Designing a nanobody against a Gemmataceae carboxypeptidase regulatory-like domain

This site posed the problem of covering greasy side chains that sit among charged ones. A short helix on the target presented Pro55 and Leu56 between Asp54, Lys57 and Glu58, and a separate loop mixed Leu117 and Pro119 with Asp118 and Asn120. A binder had to bury the hydrocarbon while leaving the polar groups either water or a hydrogen bond partner.

The target was a carboxypeptidase regulatory-like domain-containing protein from Gemmataceae: MSRRLGFLAVALCALACSSCGSSSGLYPVTGKVLFNGEPAVGATVTFVRKSSADPLKESTPQGVVAENGMFTLSGPGGDGAPAGEFVVLVEWKEGAGAKRGRAPALSAPDRLKKKYLDPNKPLLTATVEAKSNTLAPFELK

The starting binder was a 113-residue nanobody: QVQLQESGGGLVQAGGSLRLSCAASGNISSILYLGWYRQAPGKEREFVAAISGGGSTKYADSVKGRFTISRDNAKNTVYLQMNSLKPEDTAVYYCASTGLEYWGQGTQVTVSS

This is the structural model for those sequences.
């Protein structure tokens, strides 16, 4: 039983990961956002689960794009995101990423003209696997 | 700040219909889903239906085929058309947003037998 339980637990961790993710169920996610080839510094990246029985209940892991173009996700349950398929939304308010980190005005317009904020016609998607994730760069135009 | 305001609740006979409205105000550009929960006395709150800005819908099994959720983006309003109502649909219906970040005050729906 221990060999088969260990085999099943290891195999299921690779496929279903019930034992590997039991404590948090969140997996590290890092990525990069570029706009016309340049880091989208200060943009907010939001991951929304593509499919859910109760989409109102789902938390939406977020990250802010750093000076090197990289972001890491975190949400209410901690760092990372649950495994699954996500729509990726990006908002880049005017003033975001300015020197000294001043927060943009709440009414500041999106520099991306809401192009990447339509969850019904997503231009960006991602798969989060039950492991550490380093995603391919999101190339925005 | 987002505010959600429900309306359209009331008393209706079993087999009847009712249409709930949820008007959203404030900066709603980032709200992915709007939808409905309900809570009967002494019971847990349960999901009813949700709709995204582009019209993707999700329903609880208990209301599929009887309830229809729709959205008027120009008015920032979500509607719940409830047909073939049953006494077990009696509850306070709450409008809610993605992540349960914003809630309305609730509107009572009572279905008499």
């Amino acid at each position: 039983m221990s060999r088969r339980l260990g085999f099943l637990a290891v195999a299921l961790c690779a496929l279903a990961c019930s034992s590997c993710g039991s404590s948090s169920g969140l997996y590290p996610v890092t990525g990069k956002v570029l706009f016309n080839g340049e880091p989208a510094v200060g943009a907010t990246v939001t991951f929304v689960r593509k499919s859910s029985a109760d989409p109102l209940k789902e938390s939406t892991p977020q990250g802010v794009v750093a000076e090197n173009g990289m972001f890491t996700l975190s949400g209410p349950g901690g760092d990372g995101a649950p495994a699954g398929e996500f729509v990726v939304l990006v908002e880049w308010k005017e003033g975001a990423g300015a020197k000294r980190g001043r927060a943009p005005a709440l009414s500041a317009p999106d520099r991306l003209k809401k192009k990447y904020l339509d969850p019904n016609k997503p231009l960006l998607t991602a798969t989060v696997e039950a492991k550490s994730n380093t995603l391919a760069p999101f190339e925005l135009k | 700040q987002v505010q959600l305001q429900e309306s359209g609740g009331g008393l209706v006979q079993a087999g009847g219909s009712l249409r709930l409205s949820c008007a959203a105000s404030g900066n709603i550009s980032s709200i992915l889903y709007l939808g409905w929960y309900r809570q009967a006395p002494g019971k847990e709150r349960e999901f009813v239906a949700a709709i995204s800005g582009g019209g993707s819908t999700k329903y609880a099994d208990s209301v599929k085929g009887r309830f229809t959720i729709s959205r008027d983006n120009a008015k920032n309003t979500v509607y719940l058309q409830m047909n073939s109502l049953k006494p077990e649909d009696t509850a306070v219906y709450y409008c809610a947003s993605t992540g349960l970040e914003y809630w309305g005050q609730g509107t009572q729906v009572t279905v008499s037998s």

All structures and outcomes here were computed, and none was confirmed by experiment. Numbering runs sequentially along each chain and follows no antibody scheme.

In the starting model, the binder's Tyr37, Phe47, Ala50 and Leu100 surrounded target Leu56, whose backbone formed hydrogen bonds with that of binder Gly99 and Leu100. Binder Tyr37 also bonded to target Asp54, while Tyr33 and Lys58 lay against target Pro55. Each candidate was compared with the parent, meaning the best design up to that point.

The first candidate, S56E in CDR2, came out behind in the prediction. The binder's serine had formed a hydrogen bond with target Asn120, and with glutamate the complex could not be modelled reliably. A longer, negative side chain may have been unwelcome on a loop already carrying Asp118.

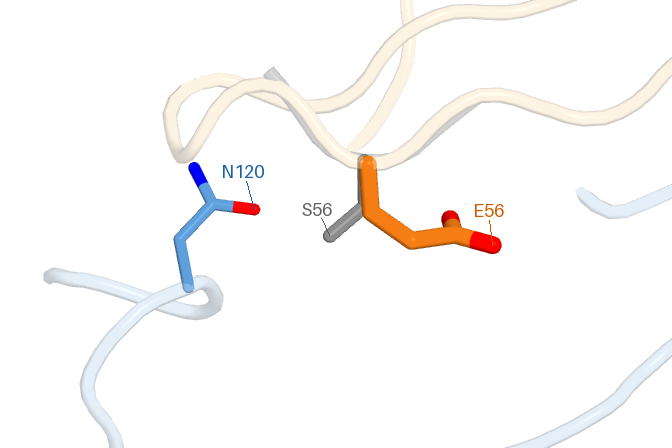
S56E beside target Asn120, with the old side chain in gray, the new one in orange and target residues in blue. The close-ups each come from a single predicted structure, whose polar contacts are dashed; the description keeps to bonds found in a majority of the models.

With G35K in CDR1, predicted affinity fell. The glycine had only grazed target Leu56, and the lysine variant found no dependable binding position. Lysine probably crowded the space that the leucine occupied.

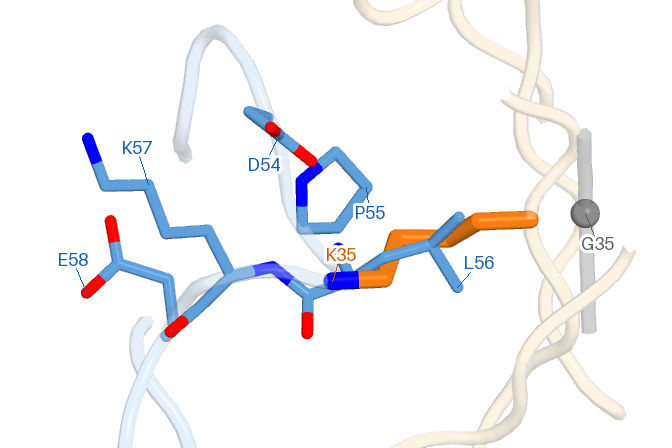
G35K with target residues Asp54 through Glu58.

The modelled interface deteriorated with S52D in CDR2. This serine had also bonded to target Asn120, and its replacement left the docking uncertain. Aspartate can accept hydrogen bonds but cannot donate like a hydroxyl, and shielding its charge from water near target Pro119 could be costly.

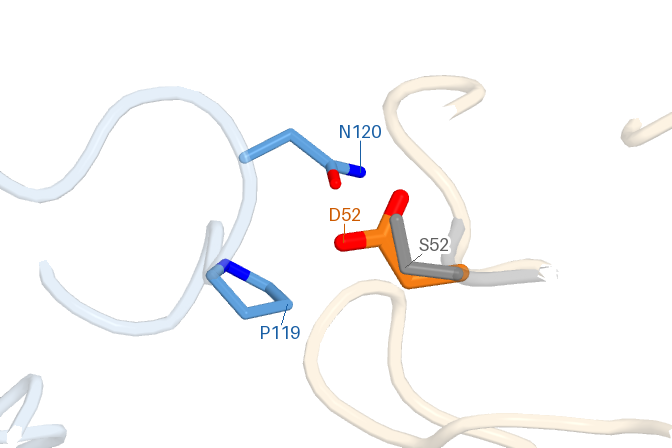
S52D near target Pro119 and Asn120.

A50M, also in CDR2, lowered predicted affinity. Alanine's methyl group had rested against target Leu56, whereas methionine gave no trustworthy arrangement. Both are hydrophobic, so lack of room was the likelier cause.

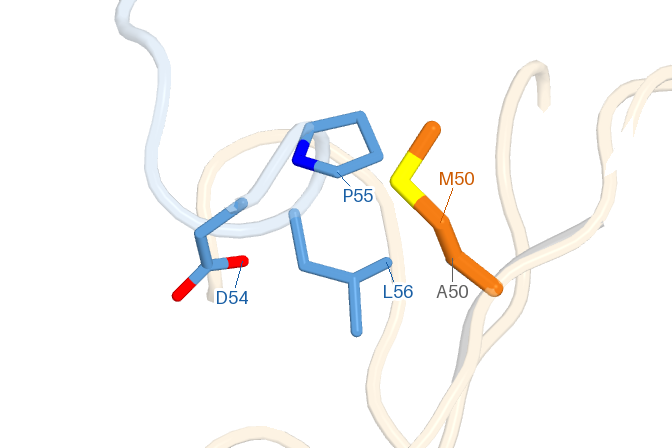
A50M with target Asp54, Pro55 and Leu56.

S56A came out level with the parent in the prediction. The hydrogen bond to target Asn120 gave way to nonpolar contact with Pro119 and Asn120. That bond was apparently replaceable, suggesting that glutamate's earlier trouble lay in its size or charge. The parent kept its serine.

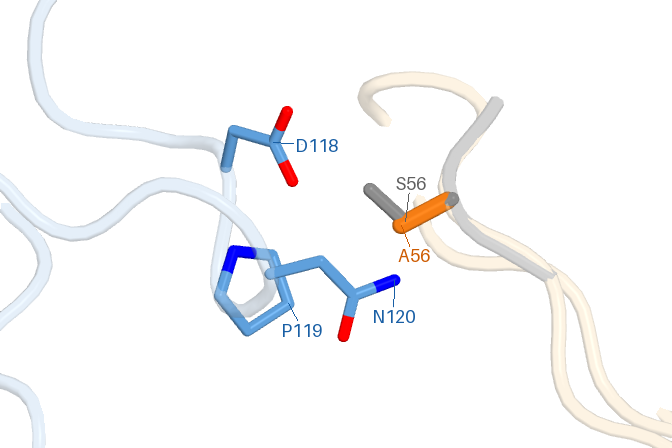
S56A alongside target Asp118, Pro119 and Asn120.

G99L in CDR3 fell behind in the prediction. The glycine had paired its backbone with that of target Leu56, and the leucine variant could not be placed with confidence. Such a close approach may need glycine's flexibility or its lack of a side chain.

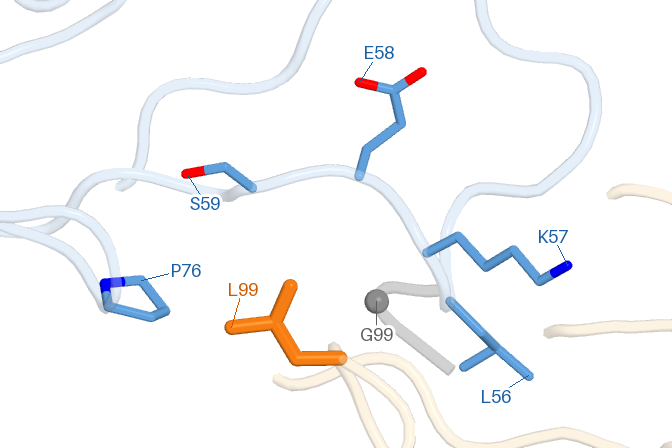
G99L with target Leu56 through Ser59 and Pro76.

Predicted affinity rose with A96V in CDR3. Valine, like alanine, only brushed target Leu56, but binder Gly99 gained a backbone hydrogen bond to target Glu58. The direct contact did not explain the gain. Valine favors extended backbone and may have steadied the base of the loop. This candidate became the parent.

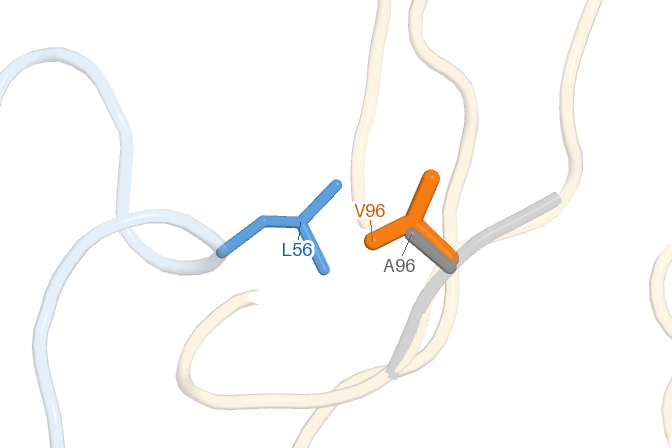
A96V near target Leu56.

On that background, E101F in CDR3 made the modelled interface deteriorate. Glutamate had made no consistent contact, and phenylalanine reached target Pro76, but the bond between binder Gly99 and target Glu58 disappeared. Aromatic rings often suit proline, yet this contact seems to have cost more in backbone pairing than it returned.

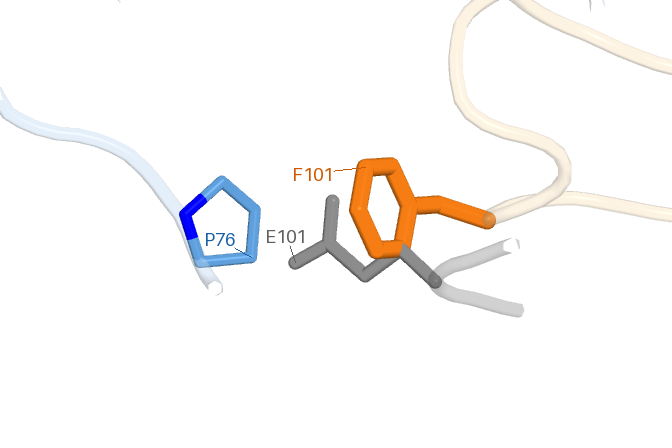
E101F beside target Pro76.

T98V in CDR3 left predicted affinity essentially unchanged. The similarly shaped valine sat against target Thr60 as threonine had, although binder Leu32 lost its contact with target Val48. The hydroxyl appeared to matter little, and the mutation was not kept.

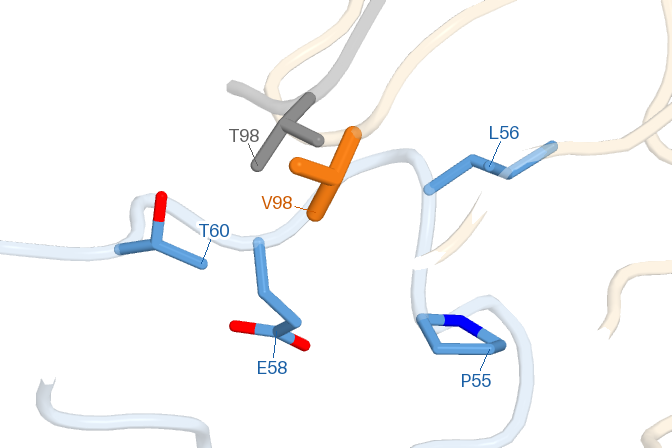
T98V with target Pro55, Leu56, Glu58 and Thr60.

G35R came out far behind in the prediction. In place of glycine's light contact with target Leu56, there was no credible docking at all. As with lysine, a long, charged side chain had probably been forced into a tight, greasy space.

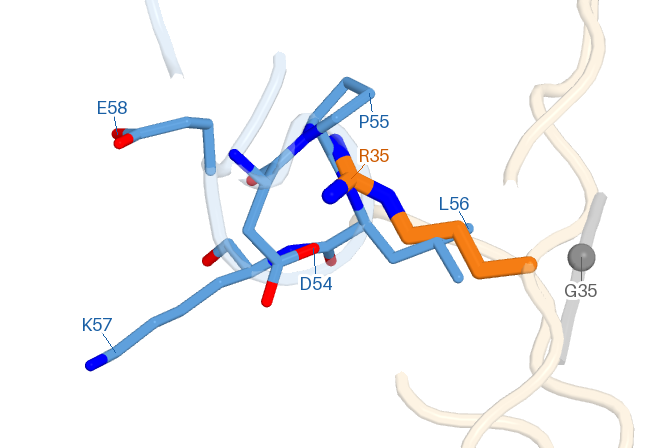
G35R with the target stretch from Asp54 to Glu58.

With G54I in CDR2, predicted affinity rose sharply. Glycine had made no lasting contact, while isoleucine settled against target Leu117 and Asp118. Binder Ser56 also gained a hydrogen bond to target Asp118 and contact with Pro119, and the backbone of binder Thr57 bonded to Asn120. Covering the target's leucine with a branched hydrocarbon plausibly anchored CDR2 so that its neighbors could engage. The parent now carried A96V/G54I.

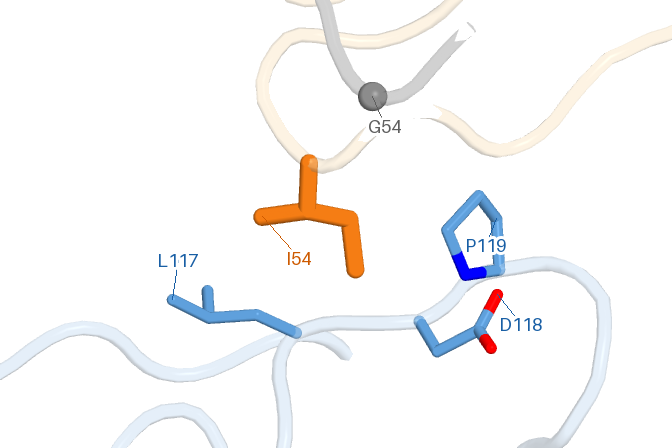
G54I with target Leu117, Asp118 and Pro119.

The modelled interface deteriorated greatly with G35M. Where glycine had just reached target Leu56, methionine again left the complex without a reliable geometry. Since methionine is neutral, bulk was the simplest explanation covering all three substitutions here.

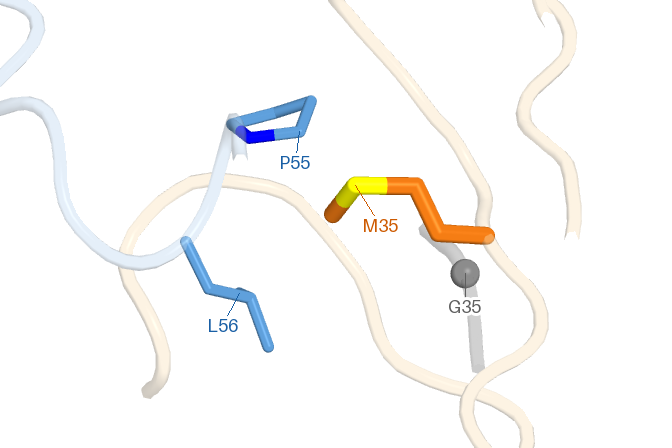
G35M near target Pro55 and Leu56.

L32F in CDR1 brought predicted affinity down. Leucine had lain against Val48 and Leu89 on the target's strands, and phenylalanine kept both while adding Thr46. The contacts did not account for the loss, though a rigid, flat ring may have fitted less comfortably.

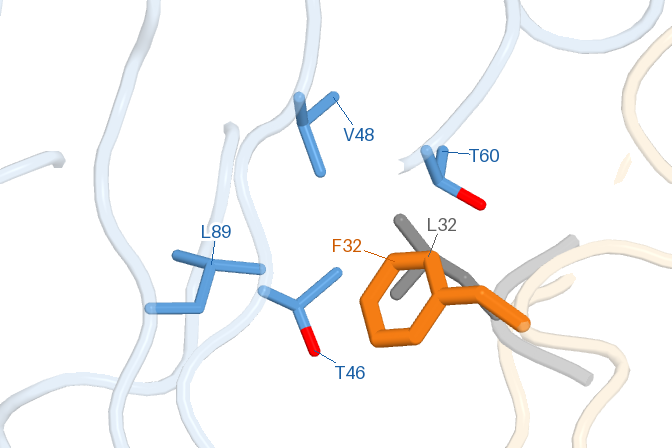
L32F with target Thr46, Val48, Thr60 and Leu89.

S52T came out ahead in the prediction. In this parent, binder Ser52 no longer bonded to target Asn120 and only skimmed Pro119, whereas threonine made solid contact with the proline. Its extra methyl group probably filled a small gap without the charge that aspartate had brought. The mutation was carried forward.

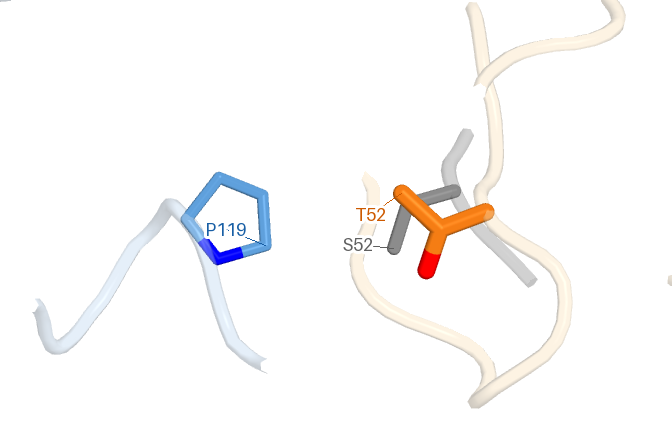
S52T beside target Pro119.

Predicted affinity fell steeply with G99P. Glycine's backbone bonds to target Leu56 and Glu58 vanished, and proline touched Gln62 instead. Binder Leu100 lost both its bond and its contact with target Leu56, and binder Leu32 left Val48, though Ile54 picked up target Lys114. Proline has no amide hydrogen and restricts the backbone, so it likely disrupted the pairing. Together with the leucine result, this pointed to a need for glycine.

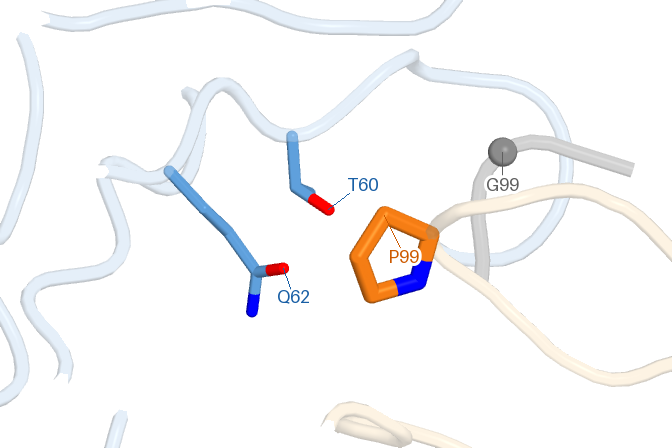
G99P with target Thr60 and Gln62.

The best design overall was S52T/G54I/A96V, which had a confidently modelled interface and came out far ahead of the start in the prediction: QVQLQESGGGLVQAGGSLRLSCAASGNISSILYLGWYRQAPGKEREFVAAITGIGSTKYADSVKGRFTISRDNAKNTVYLQMNSLKPEDTAVYYCVSTGLEYWGQGTQVTVSS

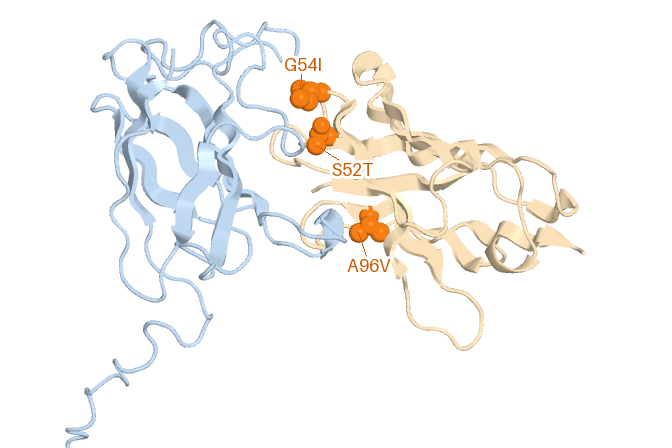
The final complex, with the target in pale blue, the binder in pale orange and the side chains that differ from the start as orange spheres.

For this target, the predictions favor a binder that cradles Pro55 and Leu56 with Tyr33, Tyr37, Phe47, Lys58 and Leu100, with Tyr37 also bonding to target Asp54. Those residues were never varied, so their role rests on the modelled contacts. Around them, the binder did best with small Gly35 and Ala50 leaving room for the target's leucine, valine at 96, and Gly99 pairing its backbone with target Leu56 and Glu58.

Against the target's Leu117 to Asn120 loop, the predictions favor a branched hydrophobe at binder position 54, threonine at 52 and a small neutral residue at 56. Leucine at binder position 32 suits target Val48 and Leu89, and either threonine or valine at 98 suits target Thr60. They disfavor acids at binder positions 52 and 56, long side chains at 35 and 50, replacing Gly99, and phenylalanine at 32 or 101, even where it touches more of the target.